# Mutating a nanobody against a Staphylococcus methyltransferase

The target was an S-adenosylmethionine-dependent methyltransferase from Staphylococcus: MEESVFQHIAHRYDNDPQIHLTGKIAGEMEARMSIPHRLLDYGCGTGLVGLRFADEADHIIFADAENEMLKIVQQKIKDLDLKHAETLHLNVVEDTLPTIQVDTIIMSLVMLHVPDTQTLLKQLFKLLEPGGQILIADFNHNENVSHPLIHSGFTQEEVKAQLEEAGFTDPAIHTFYQGEKIFMNQDASLFLAKANKS

The starting nanobody, numbered sequentially along its chain, was: EVQLVESGGGVVQPGGSLRLSCAASGFFFSIFILYWYRQAAGIERELIAAINGQGRTYYVDSVKGRFTISRDNSENTMYLQMNSLRAEDTGLYYCATVAQALVAFMELYWGQGTLVTVSS

This is the structural model for those sequences.
Amino acid sequence: MEESVFQHIAHRYDNDPQIHLTGKIAGEMEARMSIPHRLLDYGCGTGLVGLRFADEADHIIFADAENEMLKIVQQKIKDLDLKHAETLHLNVVEDTLPTIQVDTIIMSLVMLHVPDTQTLLKQLFKLLEPGGQILIADFNHNENVSHPLIHSGFTQEEVKAQLEEAGFTDPAIHTFYQGEKIFMNQDASLFLAKANKS
Amino acid sequence: EVQLVESGGGVVQPGGSLRLSCAASGFFFSIFILYWYRQAAGIERELIAAINGQGRTYYVDSVKGRFTISRDNSENTMYLQMNSLRAEDTGLYYCATVAQALVAFMELYWGQGTLVTVSS
């Protein structure tokens, strides 16, 4: 059984800075979120944000495109004895969409990795049931960050416009956190966006 | 512990080819963005190619069409195929990754470098 080798490697991804940053994100999402019943954590990583809601939601789906991340989450689900959680391998831009419907989608630090964020939001809209909500945390646009495969953050106006174009209603976006060396070793700030599906 | 070991450097004539390898260990290789950097004498390291976990690539203009980055997740190895080499490609070639931290923190881990010399 390779449990100890896998666990030692996996522990490196739940380090103190990651726990601190995701804690700020989860806290702000919790403060703004309507009561969730079926929650999708899209692009869940090691599950640090989505696990914050394990006691609140009736059911949680941890989705990610990386199987190694889902293995970490599966182990956490087992260790915490979570009866109402599952994992799902999913890339909504590239995959055939599953026939799931949720009332709450959270997405933390995912948009910066997705080239076509408009398609991403349009696909997530399809997974959300009427009356549902989406909460997105990501970096505000940062002129000091440049990377060939990652967006340099987003203006809140463009996020609002993309949400509206995807079909979401009542987008509300605000900056909630400023941190040192949190975006490619640059000081940066995070926004939270919340929007609904009518 | 994160380890990156480059190999495949050497001396080659203009127009020739080399294939560099970067053997990696100590992290979940398939997840993270991997990079090739180049450092010519007296110049800061420059990013020349990158590849993410899904295989999406980036190349700096000076190497587009001549260099190909690839990854083999089953062997934890990244490659740089360098064709049509020019004297300006001479330098130390480093592989790098952000394996300890998620992309948001972006501290790079570096290999030791492998020397490529293009001369007649």

All structures and binding effects described here were predicted by computation, and none was measured.

## CDR2 and the target loop around L149

The first mutant, R56K, was predicted to bind more weakly than the starting nanobody, which remained the parent sequence. In CDR2, R56 lay against target P115 and L149 and formed a hydrogen bond to the L149 backbone. The lysine mutant could not be placed reliably, but its result suggested that a positive charge alone could not replace those contacts.

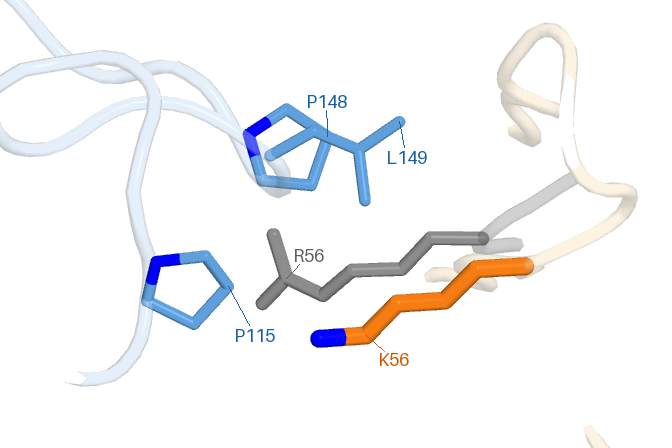
R56K beside target P115, P148 and L149, with the old side chain in gray, the new one in orange and target residues in blue. Only one of the repeated predictions is pictured each time, with dashes for its possible hydrogen bonds; only those that persist from model to model count as bonds in the text.

R56S also came out behind the parent sequence in the prediction. Its modelled position was uncertain too, though serine was probably too short to cover the nonpolar surface that arginine reached.

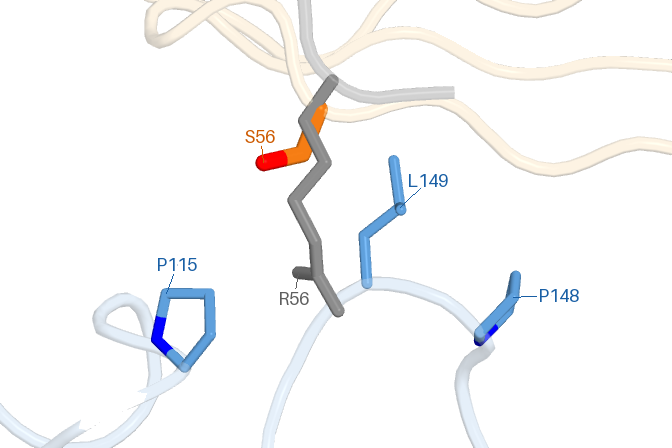
R56S beside target P115, P148 and L149.

Two residues along, Y58R was predicted to diminish binding. The tyrosine ring had rested on target P148 and L149, and no dependable arrangement emerged for arginine. Aromatic rings often stack well on proline, so this patch plausibly preferred a flat ring to a flexible, charged chain.

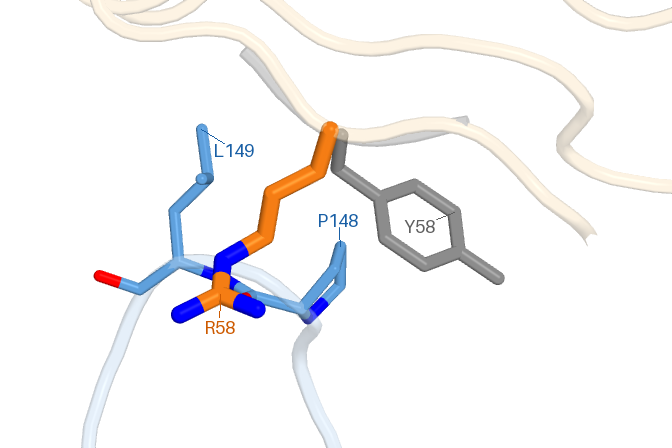
Y58R, overlaid on the parent's pose, with target P148 and L149.

## CDR1, CDR2 and the surface around target Y13 and E66

Combining F28W in CDR1 with L102S in CDR3 gave a predicted loss. F28 had nestled among target F6, I9, A10, Y13 and E68, with a hydrogen bond from its backbone to Y13, whereas L102 only grazed target Q18 and M69. Tryptophan may have been too bulky, but with two mutations and no trustworthy structure, neither could be singled out.

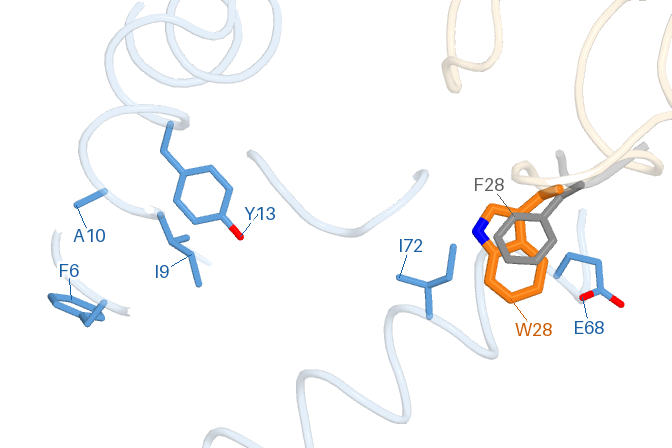
F28W among target F6, I9, A10, Y13, E68 and I72.

The CDR2 mutant G53T was predicted to bind much more tightly. Glycine had made no lasting contact, while threonine formed a hydrogen bond to target E66, already a partner of the binder's Q54. A hydroxyl suits a carboxylate, and replacing glycine may also have steadied the loop. Elsewhere, binder I31 and A99 gained contact with target Y13, while binder F28 lost target A10 and binder I33 lost target I150. G53T became part of the parent sequence.

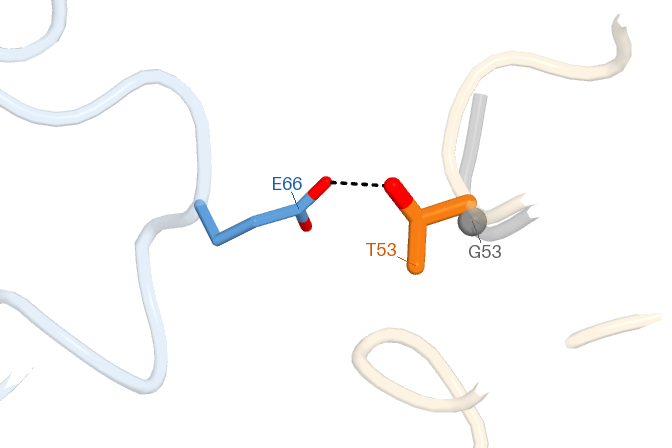
G53T next to target E66.

With I31H in CDR1 and Q54Y in CDR2, predicted affinity decreased sharply from that of the new parent. I31 had fitted against target Y13, E66, E68 and M69, and Q54 had hydrogen-bonded to E66. The mutant's contacts were uncertain, and either a polar ring at 31 or the removal of the amide at 54 could have been responsible.

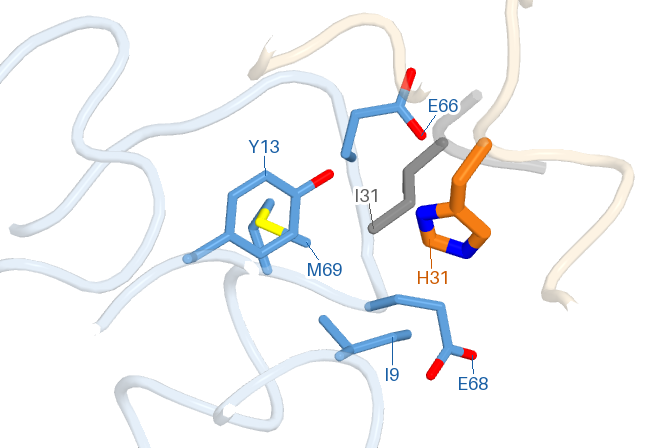
I31H with target I9, Y13, E66, E68 and M69.

I31R on its own came out far behind in the prediction, without a reliable bound structure. Target E66 and E68 might seem to invite a positive charge. However, isoleucine had been packing against them along with target Y13 and M69, so the site probably called for a compact hydrocarbon. Nearby acidic residues do not guarantee a useful salt bridge.

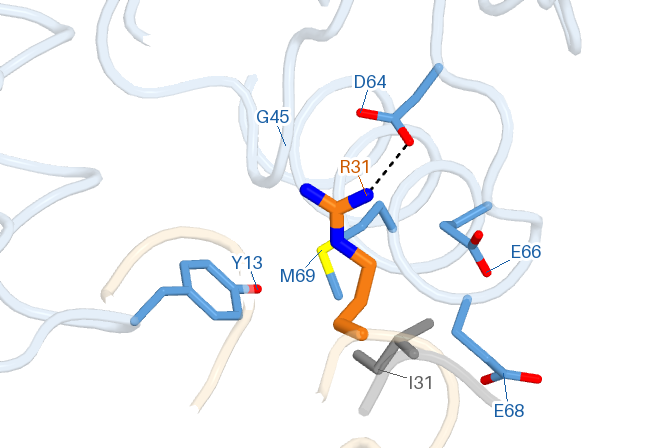
I31R with target Y13, G45, D64, E66, E68 and M69.

## CDR1 and CDR2 near target I9 and L149

I33S, in CDR1, brought a large predicted loss. In the parent, I33 only brushed target L149, and the serine mutant had no well-defined placement, so the contacts did not explain the result. One possibility was that isoleucine supported the nanobody's own binding loops.

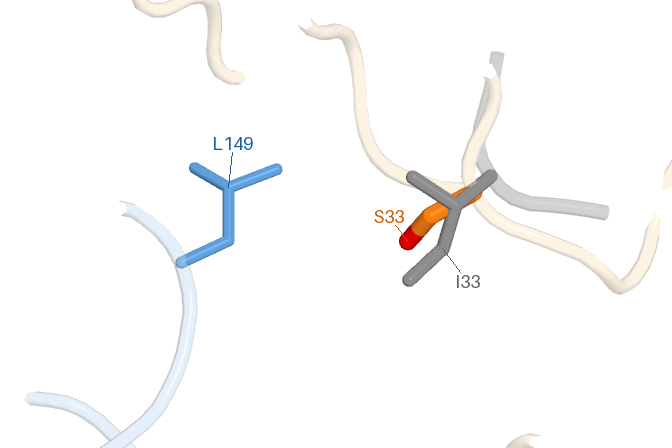
I33S near target L149.

F28Y left predicted binding about the same and was not retained. Phenylalanine had contacted target F6, I9, Y13 and E68, while tyrosine kept only F6 and I9. The site apparently tolerated the extra hydroxyl, which found no hydrogen-bond partner on the target.

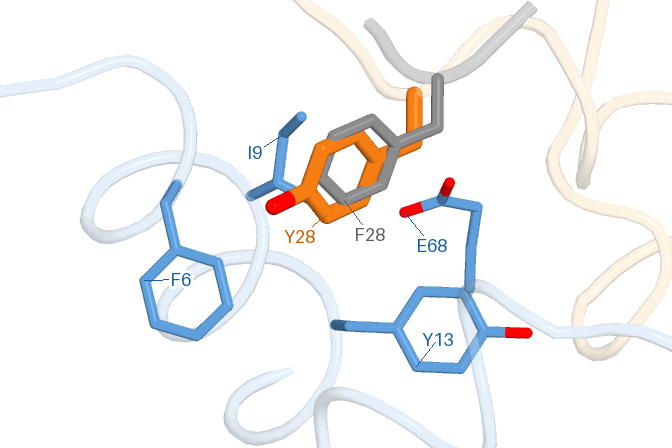
F28Y with target F6, I9, Y13 and E68.

R56I came out roughly level in the prediction, so the parent sequence kept arginine. Isoleucine still met target P115 but gave up both the packing and the hydrogen bond at L149. Binder Q54 gained a hydrogen bond to target N91, binder F105 traded target P17 for L21 and L109, and binder M106 lost target H147 and M184. Alongside the lysine and serine mutants, this suggested that the bond to L149 was dispensable when packing on P115 survived, although the other shifts may have compensated.

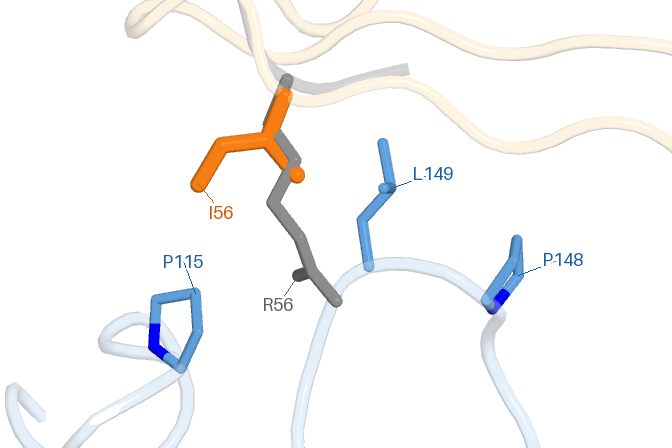
R56I beside target P115, P148 and L149.

## Nonpolar contacts of CDR1 and CDR3

Together, I31L in CDR1 and A104I in CDR3 were predicted to boost binding. L31 had the same target neighbors as before: Y13, E66, E68 and M69. Like alanine, I104 sat against target F139 and F183 and shared a main-chain hydrogen bond with M184. The larger side chain may have filled the space by the two rings more fully, but the partners were unchanged and neither mutation was tested alone. Both were carried forward with G53T.

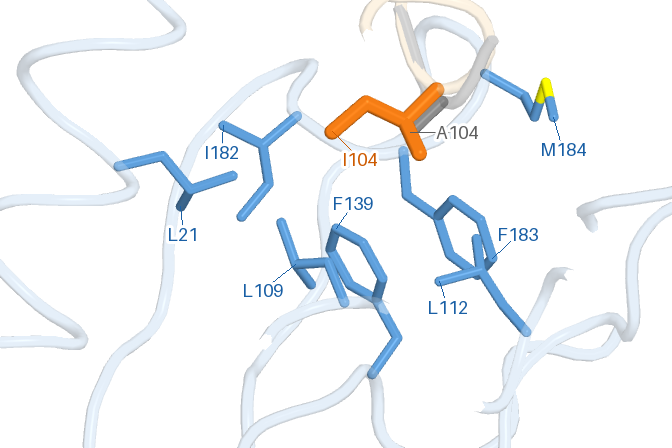
A104I among target L21, L109, L112, F139, I182, F183 and M184.

Adding F28I increased predicted affinity. In this parent's model, F28 touched only target M1 and I9. Isoleucine contacted I9, Y13 and E68 and restored the hydrogen bond from its backbone to Y13. A smaller, branched side chain may have let CDR1 settle closer than an aromatic ring allowed. F28I joined the parent sequence.

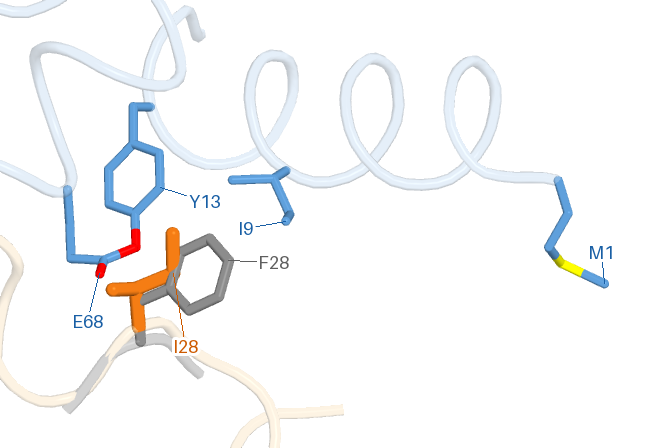
F28I with target M1, I9, Y13 and E68.

## The base of CDR2

The A50F mutant was predicted to bind far more weakly. Alanine had scarcely reached target L149, whereas phenylalanine pressed on both P148 and L149, and binder I33 and N52 also came into contact with L149. In exchange, binder R56 and Y58 lost their packing on that leucine, and R56 lost its hydrogen bond. The ring seemed to crowd an already well-fitted patch, at a cost that its new contacts did not repay.

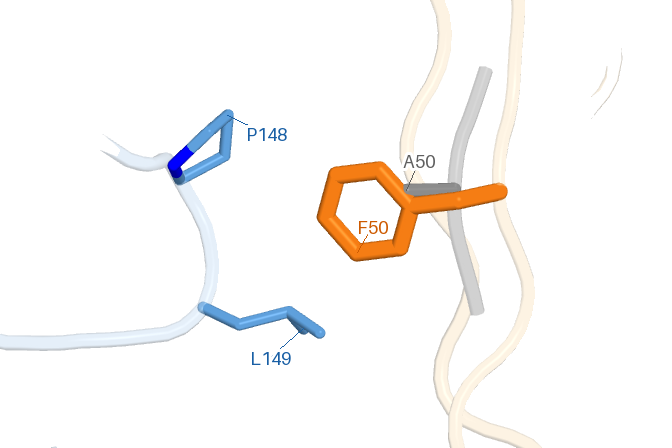
A50F beside target P148 and L149.

## CDR3 near target P17 and M184

F105I resulted in a predicted loss. The phenylalanine had lain against target P17, Q18 and I182, but isoleucine made only glancing contact with P17 and M184. In CDR1, G26 lost its backbone hydrogen bond to target R12, and I28 lost both its bond and its packing with target Y13. The broad ring may therefore have helped to orient the whole nanobody.

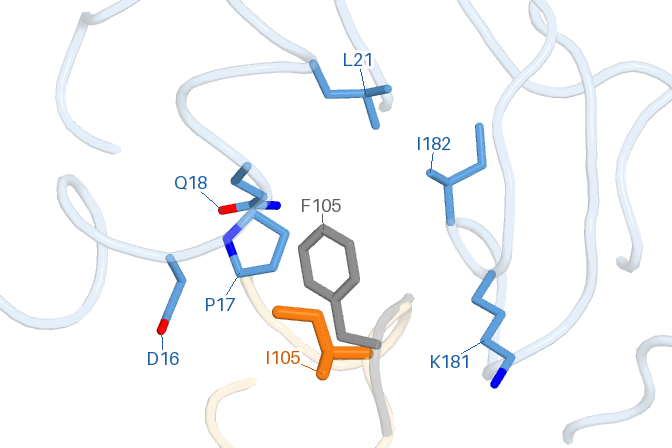
F105I with target D16, P17, Q18, L21, K181 and I182.

M106F made little difference to predicted affinity and was not kept. Both side chains leaned on target H147 and M184, and binder I28 picked up a contact with target F6. Either large nonpolar residue appeared able to cover this surface.

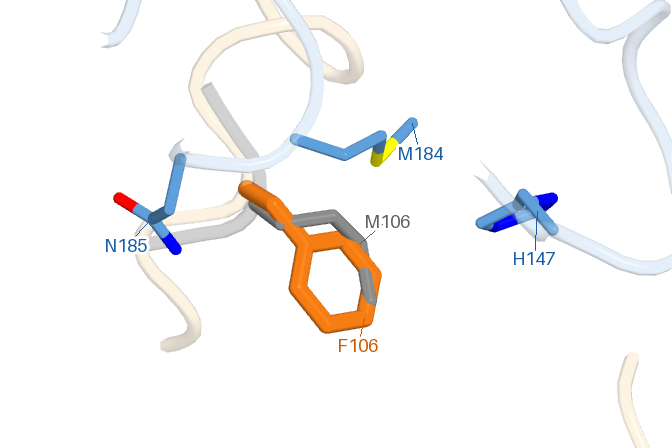
M106F beside target H147, M184 and N185.

## The whole interface

The best design carried F28I, I31L, G53T and A104I, and was predicted to bind far more tightly than the starting nanobody: EVQLVESGGGVVQPGGSLRLSCAASGFIFSLFILYWYRQAAGIERELIAAINTQGRTYYVDSVKGRFTISRDNSENTMYLQMNSLRAEDTGLYYCATVAQALVIFMELYWGQGTLVTVSS

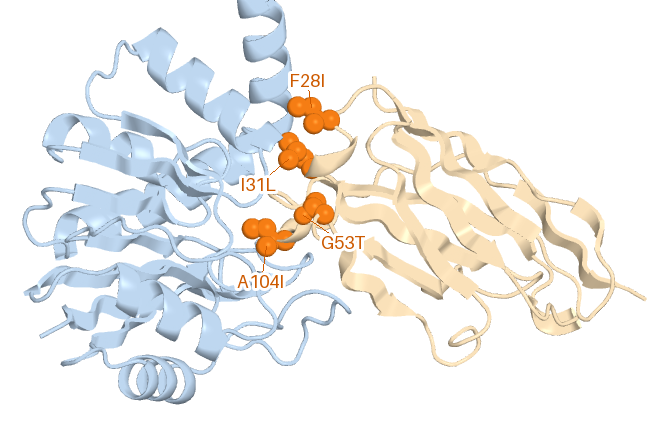
The final complex, with the target in pale blue, the binder in pale orange and the side chains that differ from the start as orange spheres.

Around target Y13 and E66, the predictions favored aliphatic side chains at binder positions 28 and 31, with T53 and Q54 supplying hydrogen bonds to E66. Binder F32 and A99 added packing on Y13. At the target loop from H147 to L149, where binder Y35 and L47 also made contact, they favored tyrosine at 58, arginine or isoleucine at 56, isoleucine at 33 and a small residue at 50. In CDR3, they favored an aromatic ring at 105 and, in combination with L31, isoleucine at 104 against target F139 and F183. Methionine and phenylalanine served about equally at 106.

The predictions disfavored arginine at 31 despite the nearby glutamates, serine at 33 and a bulky ring at 50 most strongly. They also weighed against lysine or serine at 56, arginine at 58 and isoleucine in place of the ring at 105.